Target, a bacterial stress-response A/B barrel domain-containing protein: MVRHVVMWRLKEDAGGKGRKEYAAMLAGELEGLGGLIPGILSIQAGVDHGCPGEGFDLVLVSDFPDWDALEAYQLHPEHERVRALVAGAAASRAVVDYQIS

Starting antibody Fv, numbered sequentially along each chain: VH: DVQLQESGPSLVKPSQTLSLTCSVTGDSPSSDFRSWIRKFPGNRLEYMGYVFGEVITDYNPSLKSRISITRDTSKNQYYLDLNSVTTEDTATYYCANYTIIYWGQGTLVTVSA VL: DIVLTQSPATLSVTPGNSVSLSCRASQSLGNFSHWYQQKSHESPRLLIKFATKLASGIPSRFSGSGSGTDFTLSINSVETEDFGMYFCQQAVIGHTTFGGGTKLEIK

Folding the sequences together gives this model.
Amino acid sequence: MVRHVVMWRLKEDAGGKGRKEYAAMLAGELEGLGGLIPGILSIQAGVDHGCPGEGFDLVLVSDFPDWDALEAYQLHPEHERVRALVAGAAASRAVVDYQIS
Amino acid sequence: DVQLQESGPSLVKPSQTLSLTCSVTGDSPSSDFRSWIRKFPGNRLEYMGYVFGEVITDYNPSLKSRISITRDTSKNQYYLDLNSVTTEDTATYYCANYTIIYWGQGTLVTVSA
Amino acid sequence: DIVLTQSPATLSVTPGNSVSLSCRASQSLGNFSHWYQQKSHESPRLLIKFATKLASGIPSRFSGSGSGTDFTLSINSVETEDFGMYFCQQAVIGHTTFGGGTKLEIK
């Protein structure tokens, strides 16, 4: 089982909304991939609870059966569409992928 | 299959606004993003920006004060307006899908007095 | 911005020989790097997506490798139709950037 974790810091004025409201919209789009892409064991996105500031704003935590399933997810057209939307709103990105069993 | 076709003037005078139209036909795997990219005479590529849906935009910071990208989904068209052009804006302009780029035909725009 | 440095700027090759083109990123891209070819009088076309995946309709003599900050486009047995410009792209952040290009020309 493989876990895919991604964090983003958003641009201050992304989407014409406050940073937290925009992060919430993007989190919904990311979690919606669970209904659009087969092979995802679990998918959760979260908005940082803290005050606006220096840290990351948005996190994705997702689980896949194996490395091939993660790759298929990343190449899926629906993933690319949502990833492109998040990327346009993002100032920075960090990712960790690892095996958990 | 998707086709992207640029249209607009090939010659623009300095200080004027460069206005281009992209017409989109066929199915598009990334129909939500409409972008513009330009290629300068020295073969340097520059991403200019996109519009997503009708209101969400992302612009290259170097162009942010001068650029507008807008969309008319009822016509399957989107537009580039670049204000206050100089001879340094002479380039081939491409409409394109985003972020894996599928390029339009390209149109050369020359900025000259 | 993420800066992409392509090298060499110009690469002269006799058809039939193999070449490698380099793209180095100022920060990690993971695998969100793509390669494009532009022949004279044509629009750019996608060659390689996600660093290593051959795009549809592209000949198997093209291949991509690398991850993180160092990426390579390889052309095995260059054909005369391969001469032109090659660009790498970062696609990890929405303000996408391109390398300066490598010109592949006949020796």
């Amino acid at each position: 089982m493989v876990r895919h974790v991604v964090m983003w810091r958003l641009k201050e004025d992304a989407g014409g909304k406050g940073r937290k409201e925009y992060a919430a919209m993007l989190a919904g789009e990311l979690e919606g991939l669970g209904g659009l892409i087969p092979g995802i064991l679990s998918i959760q996105a979260g908005v940082d609870h803290g005050c606006p500031g220096e840290g990351f704003d948005l996190v994705l935590v997702s689980d896949f059966p194996d490395w091939d399933a993660l790759e298929a997810y990343q190449l899926h057209p629906e993933h690319e569409r949502v990833r492109a939307l998040v990327a346009g709103a993002a100032a920075s990105r960090a990712v960790v992928d690892y095996q958990i069993s | 299959d998707v086709q992207l076709q640029e249209s607009g003037p090939s010659l623009v005078k300095p200080s004027q606004t460069l206005s281009l139209t992209c017409s989109v036909t066929g199915d598009s795997p990334s129909s939500d993003f409409r972008s513009w990219i330009r290629k300068f005479p020295g073969n340097r590529l520059e991403y200019m920006g996109y519009v997503f849906g009708e209101v969400i935009t992302d612009y290259n910071p170097s162009l942010k004060s001068r650029i507008s990208i807008t969309r008319d989904t009822s016509k399957n068209q989107y537009y580039l307006d670049l204000n206050s052009v100089t001879t340094e804006d002479t380039a081939t302009y491409y409409c394109a899908n985003y972020t894996i780029i599928y390029w339009g035909q390209g149109t050369l725009v020359t900025v000259s007095a | 911005d993420i800066v992409l440095t392509q090298s060499p700027a110009t690469l002269s090759v006799t058809p039939g020989n193999s070449v490698s083109l380099s793209c180095r990123a100022s920060q990690s891209l993971g695998n969100f790097s793509h390669w494009y070819q532009q022949k004279s009088h044509e629009s750019p076309r996608l060659l390689i997506k996600f660093a290593t995946k051959l795009a549809s309709g592209i000949p198997s003599r093209f291949s991509g490798s690398g991850s993180g900050t160092d990426f390579t486009l390889s052309i095995n047995s260059v054909e005369t139709e391969d001469f032109g410009m090659y660009f790498c792209q970062q696609a990890v952040i929405g303000h996408t950037t391109f390398g300066g290009g490598t010109k592949l020309e006949i020796k």

All structures, contacts and binding outcomes here are computed predictions, not measurements.

## Mutant 1

Heavy-chain Asp58Glu accompanies light-chain Ala91Leu/Gly94Ala. Asp58 forms a salt bridge with target Lys11, while Ala91 and Gly94 make backbone hydrogen bonds to target Arg83 and Ala87.

Predicted binding is far worse than that of the reference, the best design so far. No reliable pose emerges. The larger side chains may crowd these backbone contacts.

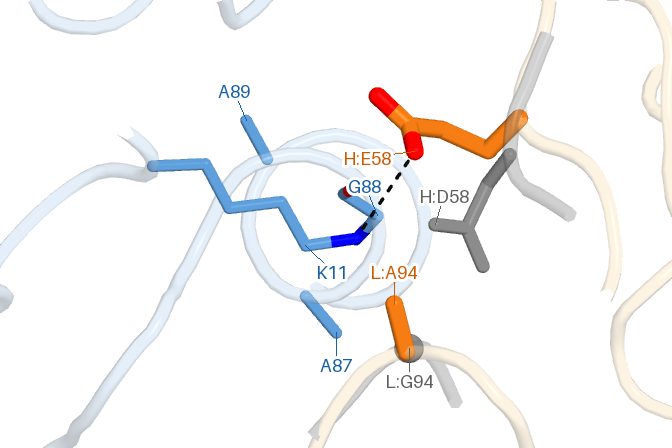
Light-chain Gly94Ala and heavy-chain Asp58Glu near target Lys11 and Ala87, with old side chains gray, new ones orange and target residues blue. These views use one predicted model apiece and draw its polar contacts as dashes; the discussion ignores those that don't recur across predictions.

## Mutant 2

Heavy-chain Phe33Val/Phe52Arg/Asp58Phe joins light-chain Phe50Leu. Phe33 rests on target Ala84 and Leu85, Phe52 on Leu85, and Phe50 on Leu75; Asp58 pairs with target Lys11.

The predicted effect is strongly unfavorable, and the pose is unresolved. Shedding rings from hydrophobic helix surfaces while losing a salt bridge is plausibly costly.

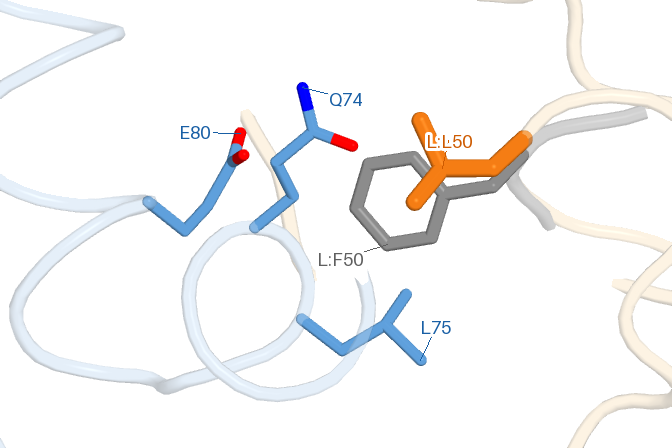
Light-chain Phe50Leu, overlaid on the reference pose, near target Leu75 and Glu80.

## Mutant 3

The mutations are heavy-chain Tyr50Leu/Phe52Leu/Tyr98Phe. Tyr50 grazes target Ala84, Leu85 and Gly88, Phe52 lies against Leu85, and Tyr98 has no stable partner.

This mutant is predicted to bind far worse than the reference, with no dependable placement. Leucines may cover the area around target Leu85 less fully than rings.

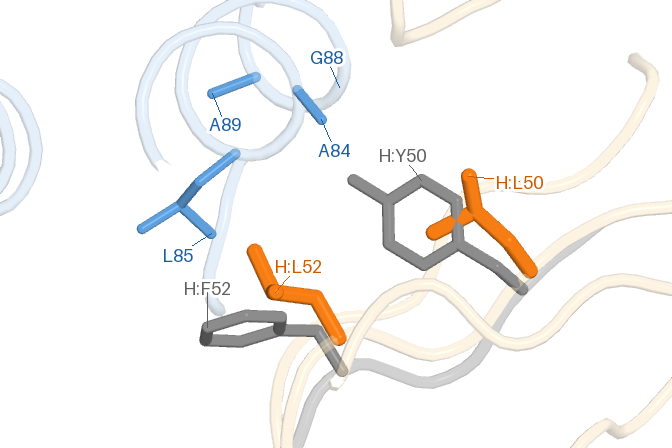
Heavy-chain Tyr50Leu/Phe52Leu, overlaid on the reference pose, near target Ala84, Leu85 and Gly88.

## Mutant 4

Heavy-chain Asp58Glu comes with light-chain Phe32Asp/Ala91Glu/Gly94Tyr. Asp58 pairs with target Lys11, Phe32 and Ala91 meet target Arg83, and Gly94 bonds to the target backbone at Ala87.

The set is expected to lower affinity sharply, and its pose is uncertain. Acids could complement Arg83, but perhaps not enough to offset losing a ring and a compact glycine.

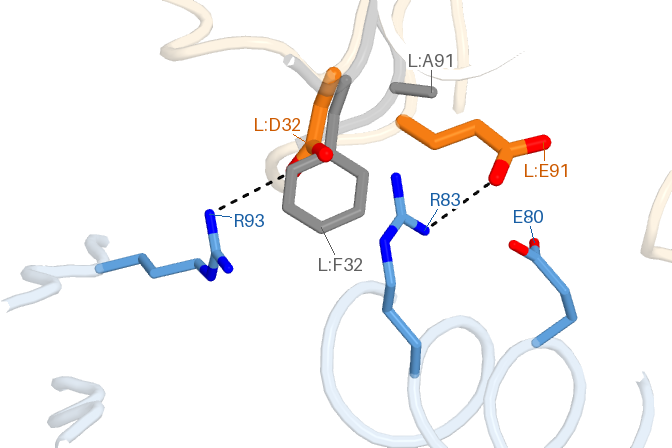
Light-chain Phe32Asp/Ala91Glu near target Glu80, Arg83 and Arg93.

## Mutant 5

Heavy-chain Phe33Asp/Ile100Gln joins light-chain Ser33Leu/Ala91Gly. Phe33 covers target Ala84 and Leu85, Ile100 brushes Glu80, Ala91 hydrogen-bonds to Arg83, and Ser33 has no steady contact.

Modelled engagement falls far below the reference, leaving no credible pose. A carboxylate against the nonpolar patch at target Leu85 is one likely liability.

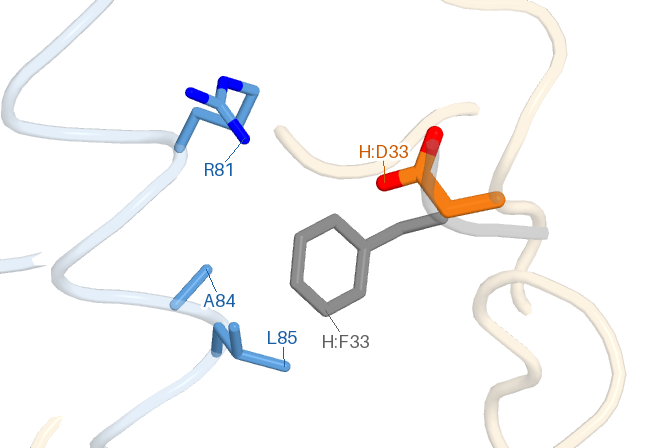
Heavy-chain Phe33Asp, overlaid on the reference pose, near target Ala84 and Leu85.

## Mutant 6

Heavy-chain Phe52Asp accompanies light-chain Val92Thr/Ile93Pro/Gly94Lys. Phe52 touches target Leu85, while the CDR-L3 residues meet target Arg93, Ser92 and Ala87, respectively.

Predicted affinity is greatly diminished, and the complex is poorly defined. Proline and lysine may distort the loop, while aspartate is a poor partner for leucine.

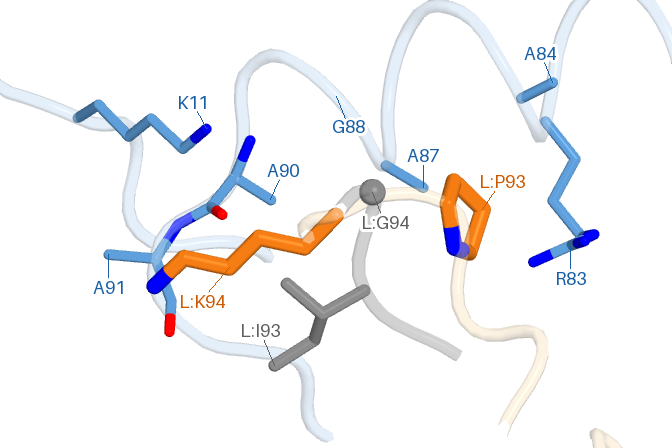
Light-chain Ile93Pro/Gly94Lys, overlaid on the reference pose, near target Ala87, Ala90 and Ala91.

## Mutant 7

Heavy-chain Phe52Ile/Ile56Ala/Thr99Lys joins light-chain Phe50His. Phe52 and Phe50 lie on target Leu85 and Leu75, and Ile56 skims Tyr22. Thr99 hydrogen-bonds to target Glu80 and Arg83 and touches Ala84.

Predicted binding is far weaker than the reference's, without a settled pose. Hydrophobic coverage probably shrinks, and lysine may be repelled by target Arg83.

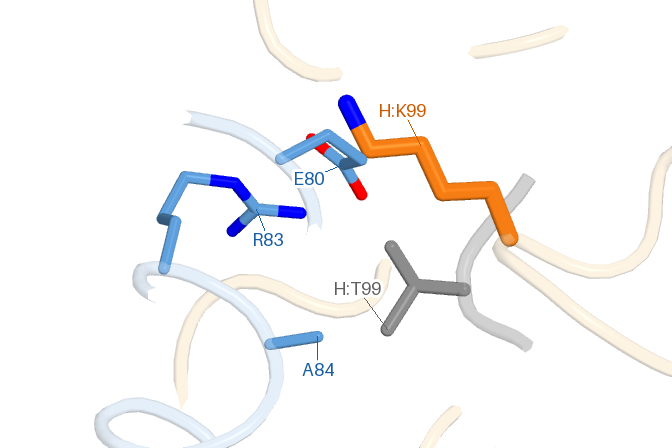
Heavy-chain Thr99Lys, overlaid on the reference pose, near target Glu80, Arg83 and Ala84.

## Mutant 8

Heavy-chain Phe52Leu/Thr99Ser comes with light-chain Phe50Leu. The phenylalanines cover target Leu85 and Leu75, and Thr99 meets target Glu80, Arg83 and Ala84.

The computed effect on binding is strongly unfavorable, with no trustworthy pose. Each mutation is conservative but removes nonpolar surface, and the losses may add up.

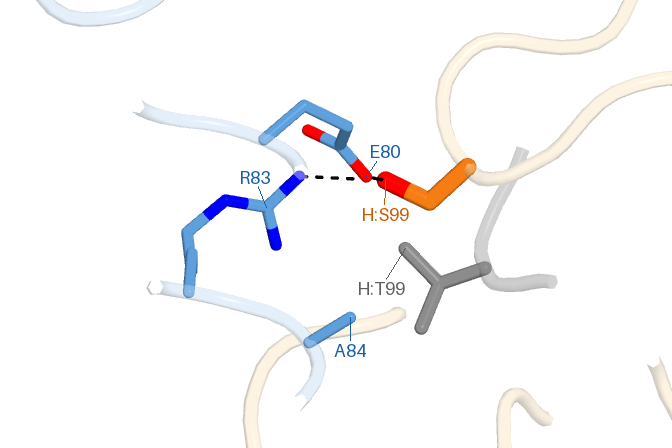
Heavy-chain Thr99Ser near target Glu80, Arg83 and Ala84.

## Mutant 9

Heavy-chain Phe33Trp joins light-chain Lys53Tyr/Val92Ala. Phe33 sits on target Ala84 and Leu85, Lys53 forms a salt bridge with target Glu71, and Val92 leans on Arg93.

The mutant is predicted to bind far worse than the reference and finds no convincing pose. Tryptophan may be too bulky here, though its effect cannot be separated from the others.

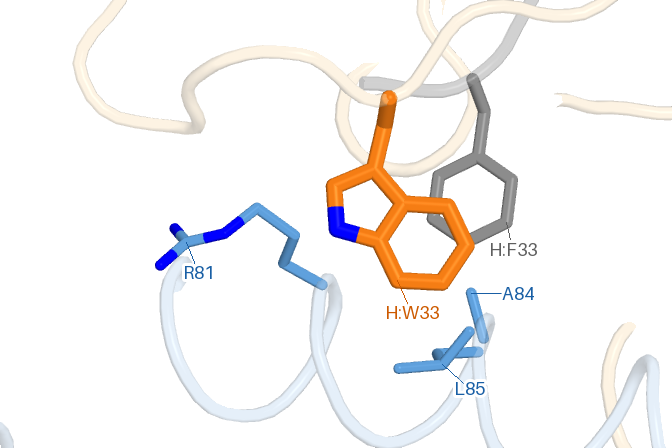
Heavy-chain Phe33Trp near target Arg81, Ala84 and Leu85.

## Mutant 10

Heavy-chain Phe33His accompanies light-chain Phe32Leu/Phe50Val. These phenylalanines contact target Ala84 and Leu85, Arg83, and Leu75, respectively.

The mutations are expected to lower affinity steeply, and placement is unreliable. Smaller or more polar side chains probably cover the target helices less well.

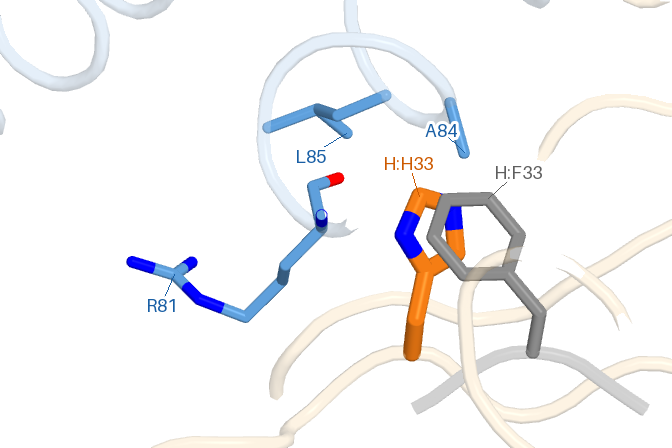
Heavy-chain Phe33His near target Arg81, Ala84 and Leu85.

## Mutant 11

Heavy-chain Asp32Ser/Thr99Gln joins light-chain Phe32Asn/Ala91Asp. Asp32 has no stable partner; Thr99, Phe32 and Ala91 all meet target Arg83, and Thr99 also reaches Glu80 and Ala84.

Modelled engagement is far below the reference, with no clear pose. Replacing so much around Arg83, including the ring against it, may undo its pocket.

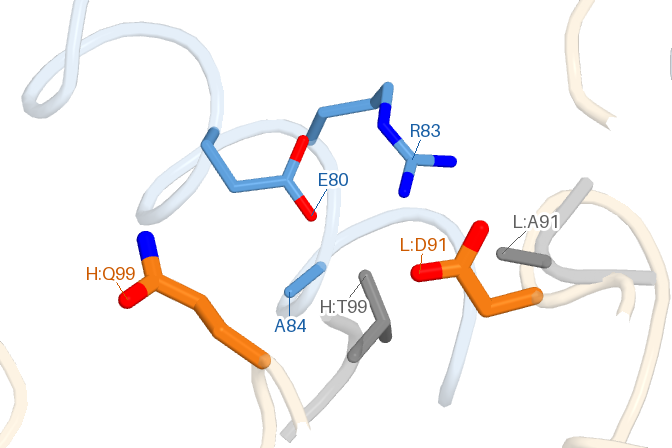
Heavy-chain Thr99Gln and light-chain Ala91Asp, overlaid on the reference pose, near target Glu80 and Arg83.

## Mutant 12

The mutations are light-chain Asn31Arg/Phe32Tyr/Ala91Asp. Asn31 has no steady contact, Phe32 lies against target Arg83, and Ala91 makes a backbone hydrogen bond to it.

Predicted affinity improves, and this mutant becomes the reference. Arg31 forms a salt bridge with target Glu71, and Tyr32 stays against Arg83. Asp91 keeps the backbone bond and adds a salt bridge to Arg83, despite lying near the like-charged target Glu80. Light-chain Lys53 gains contact with target Leu75, while heavy-chain Thr99 loses its Glu80 hydrogen bond and Ala84 contact.

Charge pairing likely drives the gain. Ala91Asp also appears in mutant 11, so its value may depend on neighbors such as the ring at light-chain 32.

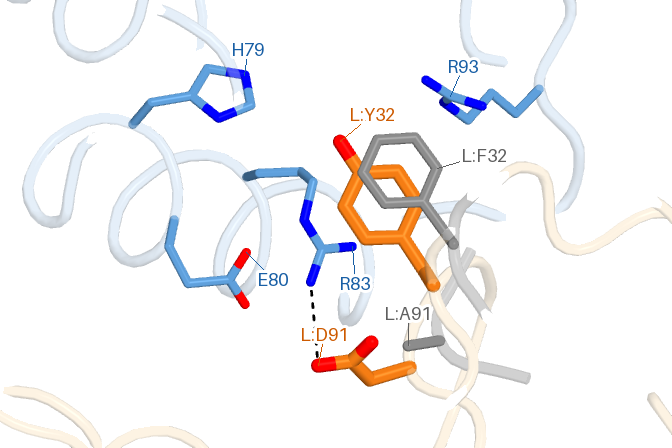
Light-chain Phe32Tyr/Ala91Asp near target Glu80, Arg83 and Arg93.

## Mutant 13

Heavy-chain Tyr98Asn joins light-chain Tyr32Lys/Phe50Tyr. In the new reference, Tyr98 touches target Arg81, Tyr32 touches Arg83, and Phe50 covers Leu75 and Glu80.

Predicted binding is far worse than the reference's, and no firm pose remains. Lysine beside target Arg83 probably trades ring packing for repulsion.

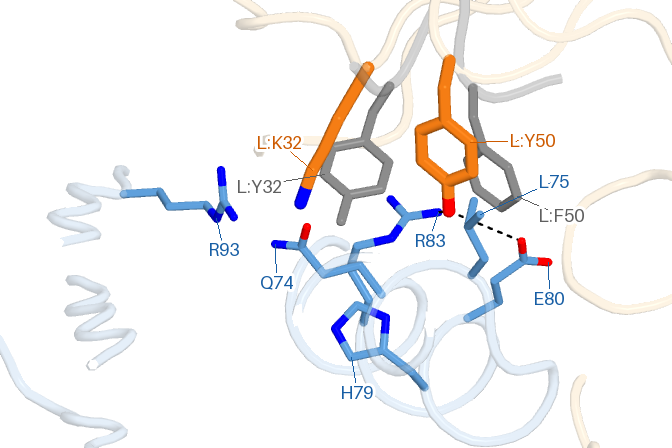
Light-chain Tyr32Lys/Phe50Tyr near target Leu75, Glu80 and Arg83.

## Mutant 14

Heavy-chain Phe52Tyr/Ile56Trp accompanies light-chain Gly30Glu. Phe52 rests on target Leu85, Ile56 only grazes Tyr22, Met25 and Leu85, and Gly30 has no stable partner.

The predicted effect is favorable, making this the reference. Tyr52 keeps Leu85, reaches target Met25 and hydrogen-bonds to Glu29. Trp56 spreads over target Gly15, Lys17, Glu21, Tyr22 and Met25, and Glu30 pairs with Arg93. Heavy-chain Tyr50 now bonds to target Tyr22 and touches Leu85, and heavy-chain Val55 meets Lys17. Light-chain Lys53 loses its salt bridge to target Glu71.

The larger aromatics appear to extend the interface across another helix, though no mutation is tested alone.

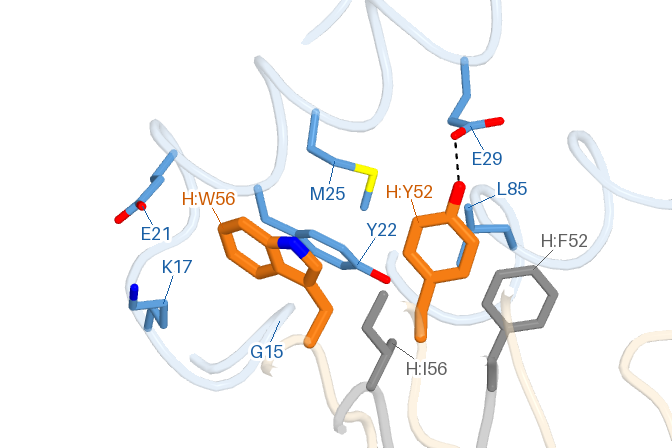
Heavy-chain Phe52Tyr/Ile56Trp near target Tyr22, Met25, Glu29 and Leu85.

## Mutant 15

Heavy-chain Phe33Leu joins light-chain Ser33Leu/Lys53Tyr/Val92Asp. Phe33 touches target Leu85, Lys53 touches Leu75, Val92 skims Arg83 and Ala87, and Ser33 has no steady contact.

This mutant is predicted to bind better and replaces the reference. Heavy-chain Leu33 keeps target Leu85, while light-chain Leu33 remains without a partner. Tyr53 lies on target Leu75 and hydrogen-bonds to Glu71. Asp92 gains a salt bridge and backbone hydrogen bond with target Arg93, which light-chain Glu30 releases. Heavy-chain Tyr98 and Thr99 lose contact with target Arg81 and Glu80, respectively.

The new polar bonds plausibly outweigh these losses. Ser33Leu and Lys53Tyr also occur in mutants 5 and 9, so context evidently matters.

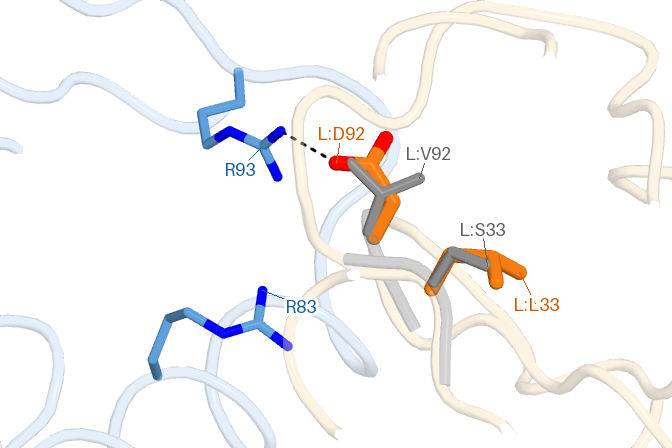
Light-chain Ser33Leu/Val92Asp with target Arg83 and Arg93.

## Mutant 16

Heavy-chain Ser31Asn comes with light-chain Ile93Glu/His95Pro. Ser31 hydrogen-bonds to target Arg81, Ile93 lies along target Ala90 through Arg93, and His95 has no stable partner.

The set is expected to lower affinity, so the reference stands. Asn31 only brushes Arg81, and neither Glu93 nor Pro95 holds a contact. Heavy-chain Asp58 leaves target Lys11 and the like-charged Asp13 for Gly88, and heavy-chain Lys64 stops packing on Asp13. Heavy-chain Tyr52 gains a hydrogen bond to target Arg81. Lost hydrophobic packing along the target strand is a likely cost.

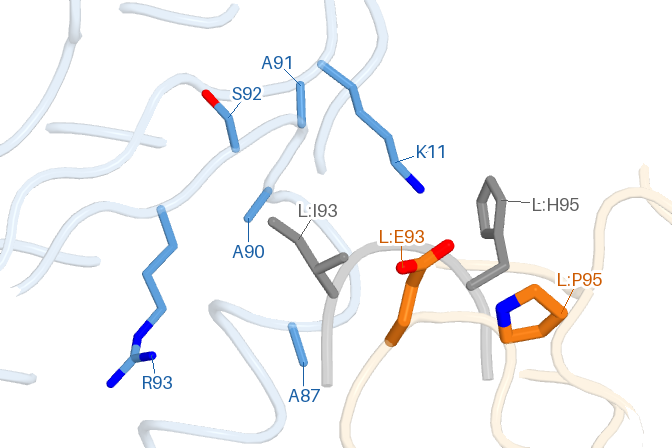
Light-chain Ile93Glu/His95Pro near target Ala90, Ala91, Ser92 and Arg93.

## The resulting design

Mutant 15, which also carries the mutations of mutants 12 and 14, is the best overall. It has a confident modelled interface and is predicted to bind far better than the start.

Its sequence: VH: DVQLQESGPSLVKPSQTLSLTCSVTGDSPSSDLRSWIRKFPGNRLEYMGYVYGEVWTDYNPSLKSRISITRDTSKNQYYLDLNSVTTEDTATYYCANYTIIYWGQGTLVTVSA VL: DIVLTQSPATLSVTPGNSVSLSCRASQSLERYLHWYQQKSHESPRLLIKFATYLASGIPSRFSGSGSGTDFTLSINSVETEDFGMYFCQQDDIGHTTFGGGTKLEIK

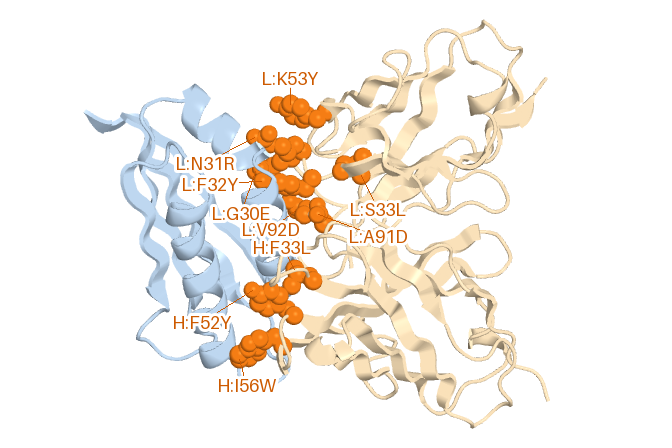
The final complex, with the target pale blue, the antibody pale orange and mutated side chains as orange spheres.

## What the predictions favor

On the heavy chain, the predictions favor hydrophobic coverage of target Leu85 by Leu33, Tyr50, Tyr52 and Tyr98. Tyr52 and Trp56 extend it toward target Tyr22 and Met25, with a hydroxyl for Glu29. Ser31 bonds to target Arg81, and Asp58 and Lys64 complement target Lys11 and Asp13.

On the light chain, they favor acids at 91 and 92 for target Arg83 and Arg93, with a ring at 32 against Arg83. Arg31 and Lys49 pair with target Glu71 and Glu80, while Phe50 and Tyr53 cover Leu75. Hydrophobic Ile93 and compact Gly94 follow the target from Ala87 to Arg93.

They disfavor charges against target Leu85, lysine beside Arg83, loss of the rings at heavy-chain 52 or light-chain 32 and 50, and larger residues at light-chain 94. Every mutant combines several mutations, so these preferences remain inferences.